Interviewer: The target is a DED domain-containing protein from the Patescibacteria group: MGEISILTKEQKILLDLITKDPILSSEFYFTGGTALSEFYLHHRYSDDLDFFSLKEVDQQIIFTIMTEFGRKTGFTFNSNFREVVYRFQIAFPGKEPVKVDFGYYPYKLIEAGTKINGMRVDSLRDIATNKLFTVNQRKDVKDFVDLYFLLDDKYTFWDLLYGLEDKFSKVDIDLVLLAEDFLNVDNFTVLPRMIKLLKLPDLQKFFRKLAIEVAKRGVED

The starting binder is a nanobody: QVQLVESGGALVQPGGSLRLSCAASGFTFSVYAFRWYRQAPGKEREWVAYIDPAGKITSYEDSVKGRFTISRDDARNTVYLQMNSLKPEDTAVYYCAKVVFFIGSDEVDSWGQGTQVTVSS

The two are predicted to dock like this:
Amino acid sequence: MGEISILTKEQKILLDLITKDPILSSEFYFTGGTALSEFYLHHRYSDDLDFFSLKEVDQQIIFTIMTEFGRKTGFTFNSNFREVVYRFQIAFPGKEPVKVDFGYYPYKLIEAGTKINGMRVDSLRDIATNKLFTVNQRKDVKDFVDLYFLLDDKYTFWDLLYGLEDKFSKVDIDLVLLAEDFLNVDNFTVLPRMIKLLKLPDLQKFFRKLAIEVAKRGVED
Amino acid sequence: QVQLVESGGALVQPGGSLRLSCAASGFTFSVYAFRWYRQAPGKEREWVAYIDPAGKITSYEDSVKGRFTISRDDARNTVYLQMNSLKPEDTAVYYCAKVVFFIGSDEVDSWGQGTQVTVSS
Repeated sequence: MGEISILTKEQKILLDLITKDPILSSEFYFTGGTALSEFYLHHRYSDDLDFFSLKEVDQQIIFTIMTEFGRKTGFTFNSNFREVVYRFQIAFPGKEPVKVDFGYYPYKLIEAGTKINGMRVDSLRDIATNKLFTVNQRKDVKDFVDLYFLLDDKYTFWDLLYGLEDKFSKVDIDLVLLAEDFLNVDNFTVLPRMIKLLKLPDLQKFFRKLAIEVAKRGVED
Repeated sequence: QVQLVESGGALVQPGGSLRLSCAASGFTFSVYAFRWYRQAPGKEREWVAYIDPAGKITSYEDSVKGRFTISRDDARNTVYLQMNSLKPEDTAVYYCAKVVFFIGSDEVDSWGQGTQVTVSS
């Protein structure tokens, strides 16, 4: 039997609209924490819809399409484009807002993804690799939770590090600095809305142990 | 310890050129995007330029487009701002900022100390 969907009704409406649009579905692939949980891990709820493209974002075309979607379904939105991401904050009447990002992400795909109902969904390998990349850059408990489940059963840390170096060929990862970044797990006080069981102390213990292992390898060269 | 150290600010005549440098240490340089900001006397700090981690994407505030070029040298852990055709309006303290690439937010992770650029005859 298939897994139960983690998506809200509003998220399903938006995903269906984007998947059926010939421009958006041909230019973008669905990725990020929501794709990770919906299609692979089923471990937590996730609020944002993230769509990446290997091509630069055409703001005017996307704005026009999203305006038509709002007309058809009754949502309104505010939008903002900054650097590489066109962000939509979408409001369905009486519902929590939904964030939809269309990002220019010019890094090669390690693996071909899967097509689901006409939309390309990012591969598990590429999502996992991107999560290791983002944990270096931001202090978000969701990234640590995602890595925890990925490293528990799907990949070793070294698998993901190899993938990161392959995907981001200019990147020179300092393992000691990365190990220090893993200790940011100690600053978190609240988990996201979990589906699979996880306690914050166990998350923290895992990353403290991983930080030690990674730091030891960094010192050895 | 994260450090961003700007240099290259000087007094220059209108129409002149300067190259600013931002030397970075204490973090994995290659995974971050960078911005240049500037702050004129009595004004708020304003964004000037952006470069992504790969160096493939740059963007500029309208008043500097075509005159300023941001670049990065990952081997030297350094971000540059080449400033050409300088105008008195470009007079400001220039700041380098380390930013998180994926978030695309206004949030700056770390700032440098700034370097003074003065454009006057």

With each chain numbered sequentially, where do they meet?

Designer: CDR1 lies against target Phe133, Gln137 and Val171 to Ile173. CDR2 reaches target Glu83, Val84, Pro106 and Tyr107, while CDR3 spans from Arg82 to Lys139. All structures and binding changes here are predictions, not measurements.

Interviewer: Each round is compared with the reference, the best design so far. What does D52F do?

Designer: Binder Asp52, in CDR2, only grazes target Tyr107. Predicted affinity holds steady, so the reference stands. Phenylalanine meets target Val84, Tyr104, Pro106 and Tyr107, but neighbouring binder residues lose contacts, which may cancel the gain.

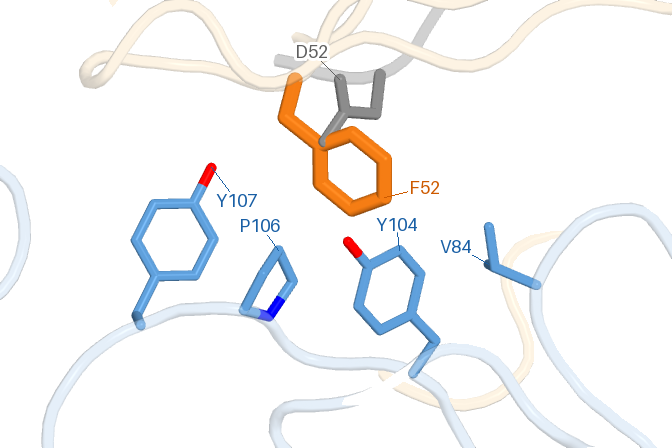
D52F, with the old side chain gray, the new one orange, and target Val84, Tyr104, Pro106 and Tyr107 blue. The close-ups each come from a single predicted structure, whose polar contacts are dashed; the text counts only contacts that most of the models share.

Interviewer: And Y50N/V100F?

Designer: Tyr50 in CDR2 rests on target Glu83, and Val100 in CDR3 on target Gln137 and Arg138. The pair is predicted to impair binding and is dropped. No reliable pose emerges, so contacts cannot explain why.

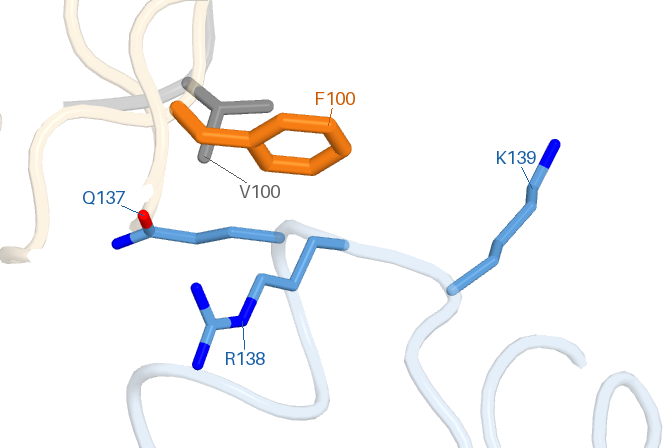
V100F beside target Gln137, Arg138 and Lys139.

Interviewer: What about P53L?

Designer: Pro53 in CDR2 brushes target Tyr107. The prediction is level, and proline stays. Leucine reaches target Phe133 and Phe168, but this hydrophobic contact brings no evident benefit.

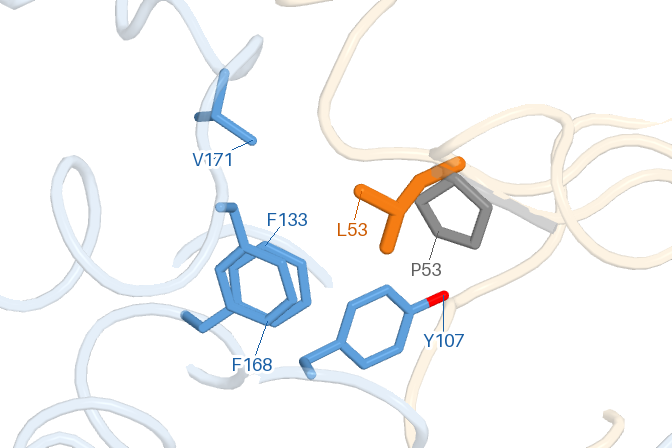
P53L with target Tyr107, Phe133, Phe168 and Val171.

Interviewer: How does G55N/G104L/D106I fare?

Designer: Gly55 in CDR2 and Gly104 in CDR3 have no stable contacts, while binder Asp106 forms a salt bridge with target Arg82. Predicted binding is about the same, so none is kept. Asn55 finds no steady partner, and Leu104 lies against target Arg138 and hydrogen-bonds to it through its backbone, perhaps offsetting the lost salt bridge.

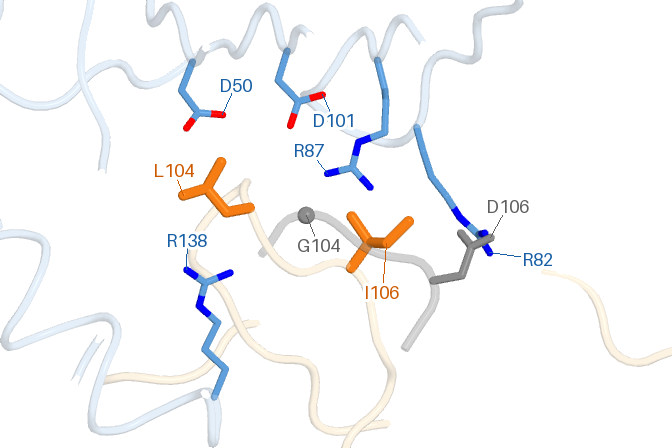
G104L/D106I, the old binder overlaid on the new pose, with target Arg82, Arg87 and Arg138.

Interviewer: And V100S?

Designer: Binder Val100 touches target Gln137 and Arg138. Predicted affinity hardly moves, and valine remains. Serine trades the Arg138 contact for a hydrogen bond to the Gln137 backbone, apparently an even exchange.

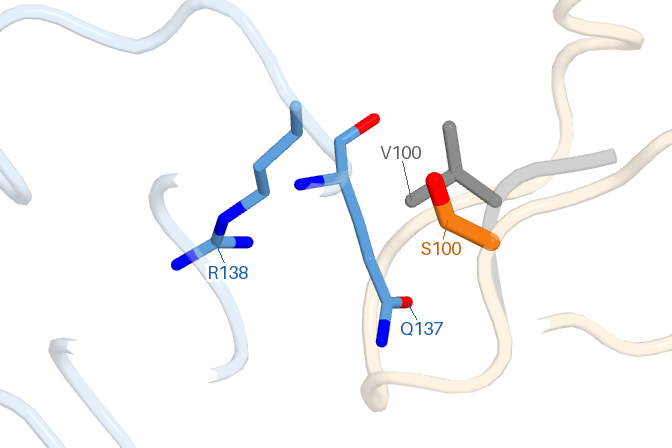
V100S beside target Gln137 and Arg138.

Interviewer: What happens with I103G?

Designer: Ile103 in CDR3 hydrogen-bonds through its backbone to target Arg87. The variant ties in the prediction and is set aside. Glycine only skims Arg87 and Arg138, suggesting this position contributes little.

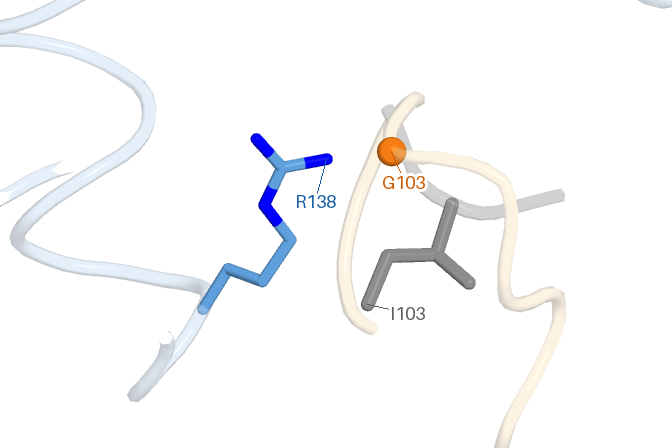
I103G near target Arg138.

Interviewer: And Y32F/V100A?

Designer: Tyr32 in CDR1 touches target Gln137 and hydrogen-bonds to the Asn136 backbone; binder Val100 contacts Gln137 and Arg138. The pair is predicted to improve binding and becomes the reference. Both new residues touch just Gln137. A smaller residue 100 may ease crowding, but neither mutation is tested alone.

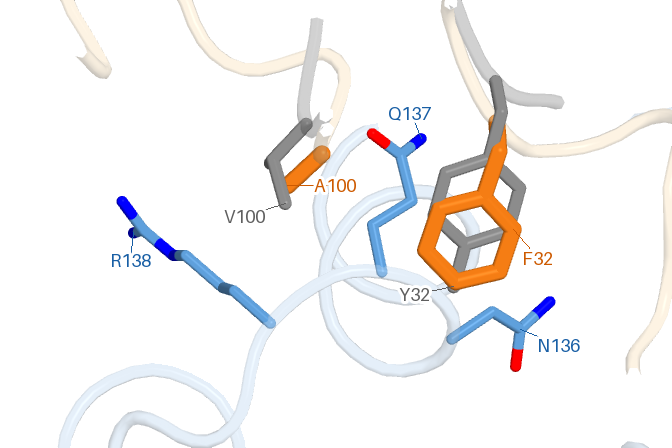
Y32F/V100A with target Asn136, Gln137 and Arg138.

Interviewer: From there, what does F32S/D52F do?

Designer: Binder Phe32 leans on target Gln137, and binder Asp52 now hydrogen-bonds to target Tyr107. Predicted affinity decreases, so both stay as they are. Serine scarcely reaches Gln137, while Phe52 replaces the aspartate's bond with packing against target Val84, Pro106 and Tyr107. The earlier neutral D52F points to the lost ring at 32, though the background differs.

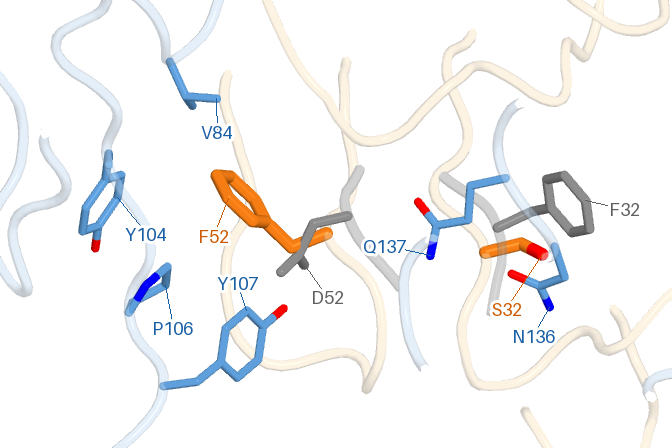
F32S/D52F with target Val84, Pro106, Tyr107 and Gln137.

Interviewer: What about A54Q?

Designer: Ala54 in CDR2 sits against target Tyr107. This mutation is predicted to boost binding greatly and is carried forward. Glutamine keeps that contact, extends along target Phe168 and Lys170, and hydrogen-bonds to the backbones of Ser169 and Lys170. Its length and amide probably suit this loop's available backbone groups.

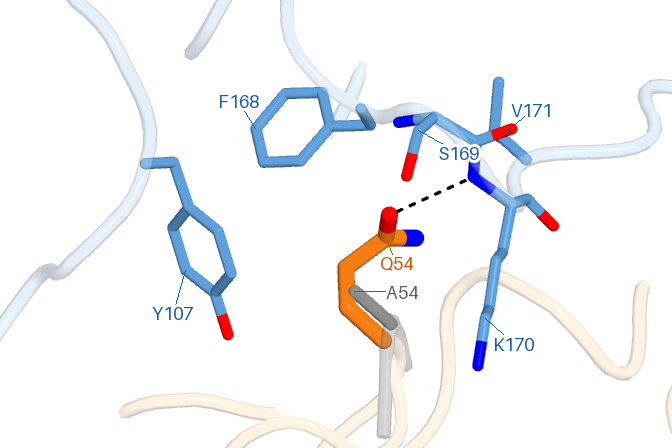
A54Q with target Tyr107, Phe168, Ser169 and Lys170.

Interviewer: And S59V?

Designer: Ser59 in CDR2 makes only glancing contact with target Glu83. Valine comes out ahead in the prediction and joins the reference. It settles against Glu83, plausibly using the nonpolar part of that side chain.

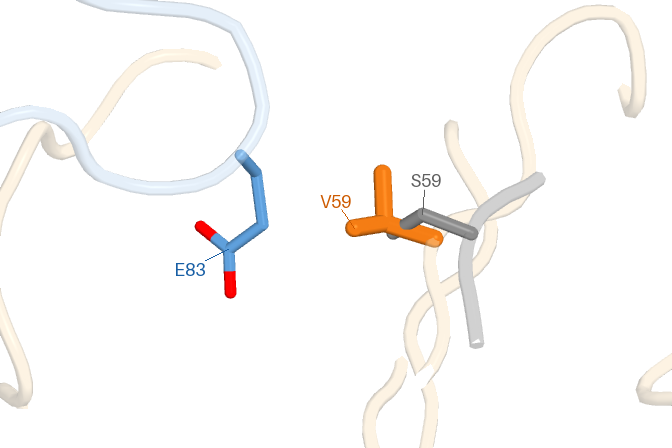
S59V beside target Glu83.

Interviewer: What does G26A change?

Designer: Gly26 in CDR1 is marginally in reach of target Leu177. Predicted binding is essentially unchanged, so glycine stays. Alanine is just as peripheral, probably too distant for its methyl to matter.

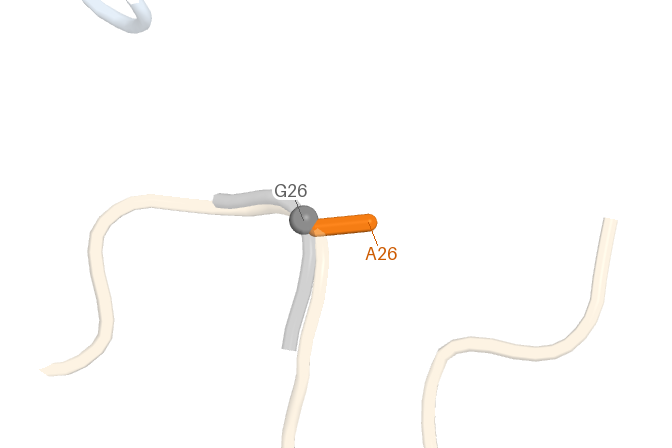
G26A, with no target residue close enough to draw.

Interviewer: And F102Y?

Designer: Phe102 in CDR3 nestles among target Phe52, Val84, Val85, Gly103 and Tyr105. The prediction shows no real difference, and the reference holds. Tyrosine keeps those contacts and hydrogen-bonds to the Gly103 backbone, which may only repay the cost of removing water from its hydroxyl.

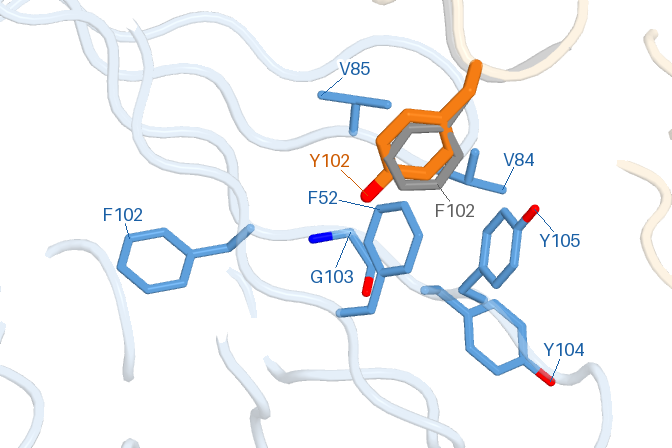
F102Y among target Phe52, Val84, Val85, Gly103 and Tyr105.

Interviewer: How about T28L/F32Y/K56L?

Designer: In CDR1, Thr28 touches target Ile173 and Phe32 touches Gln137. Lys56 in CDR2 contacts target Tyr107 and hydrogen-bonds to the Pro106 backbone. Predicted affinity increases, and all three are kept. Leu28 spreads across target Ile173, Asp174, Leu177 and Leu178, Tyr32 stays on Gln137, and Leu56 covers Pro106 and Tyr107. Broader hydrophobic packing is a likely reason, though no single mutation can be credited.

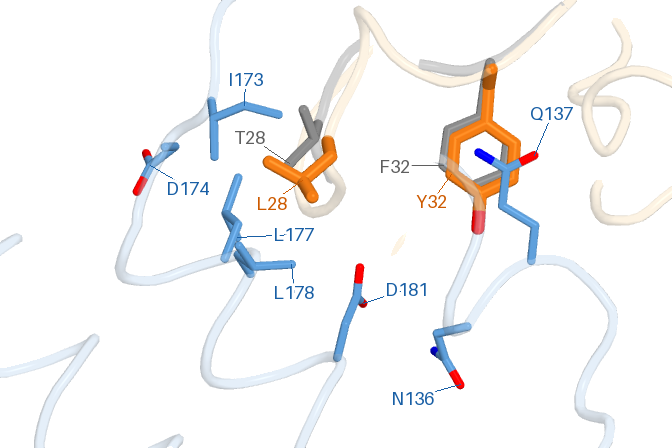
T28L/F32Y with target Gln137, Ile173, Asp174, Leu177 and Leu178.

Interviewer: And L28T/V31I/A100V?

Designer: Binder Leu28 covers that patch around Ile173, Val31 in CDR1 touches target Phe133 and bonds through its backbone to Gln137, and binder Ala100 rests on Gln137. The variant comes out far behind in the prediction and is discarded. Thr28 retains only Ile173, while Ile31 adds packing against Gln137 and Val100 regains Arg138. Lost hydrophobic coverage and crowding near Gln137 could both contribute.

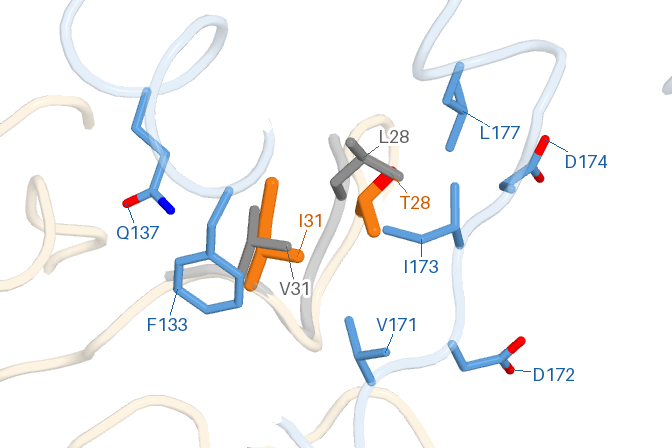
L28T/V31I with target Phe133, Gln137, Ile173 and Leu177.

Interviewer: Which design is best overall?

Designer: The one carrying T28L/A54Q/K56L/S59V/V100A, predicted to bind far better than the start, with a confidently modelled interface: QVQLVESGGALVQPGGSLRLSCAASGFLFSVYAFRWYRQAPGKEREWVAYIDPQGLITVYEDSVKGRFTISRDDARNTVYLQMNSLKPEDTAVYYCAKVAFFIGSDEVDSWGQGTQVTVSS

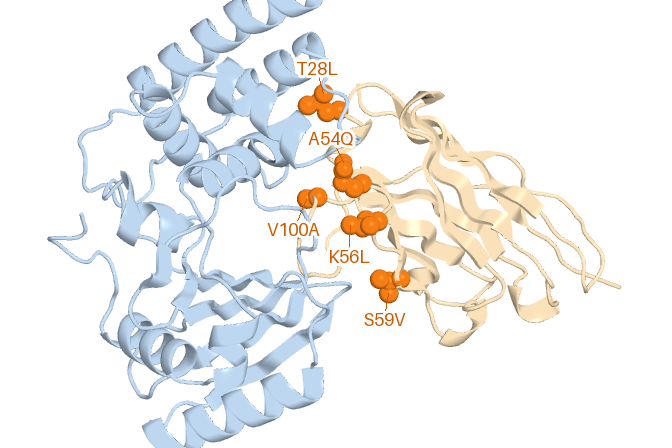
The final complex, with the target pale blue, the binder pale orange and side chains differing from the start as orange spheres.

Interviewer: What does this target want from a binder?

Designer: The predictions most clearly favor glutamine at binder position 54, bonding to the backbone of target Ser169 and Lys170, then valine at 59 against target Glu83. From combined mutations, they also favor leucines at 28 and 56 on largely hydrophobic surfaces, and an aromatic ring at 32 and a small residue at 100 beside target Gln137. Binder Phe101 and Phe102 supply broad aromatic packing around target Tyr105, with tyrosine serving equally at 102.

They disfavor the combinations that shrink 28, 32 or 50, two of which also enlarge 100. Extra contacts alone, as at 52 and 53, do not ensure higher predicted affinity.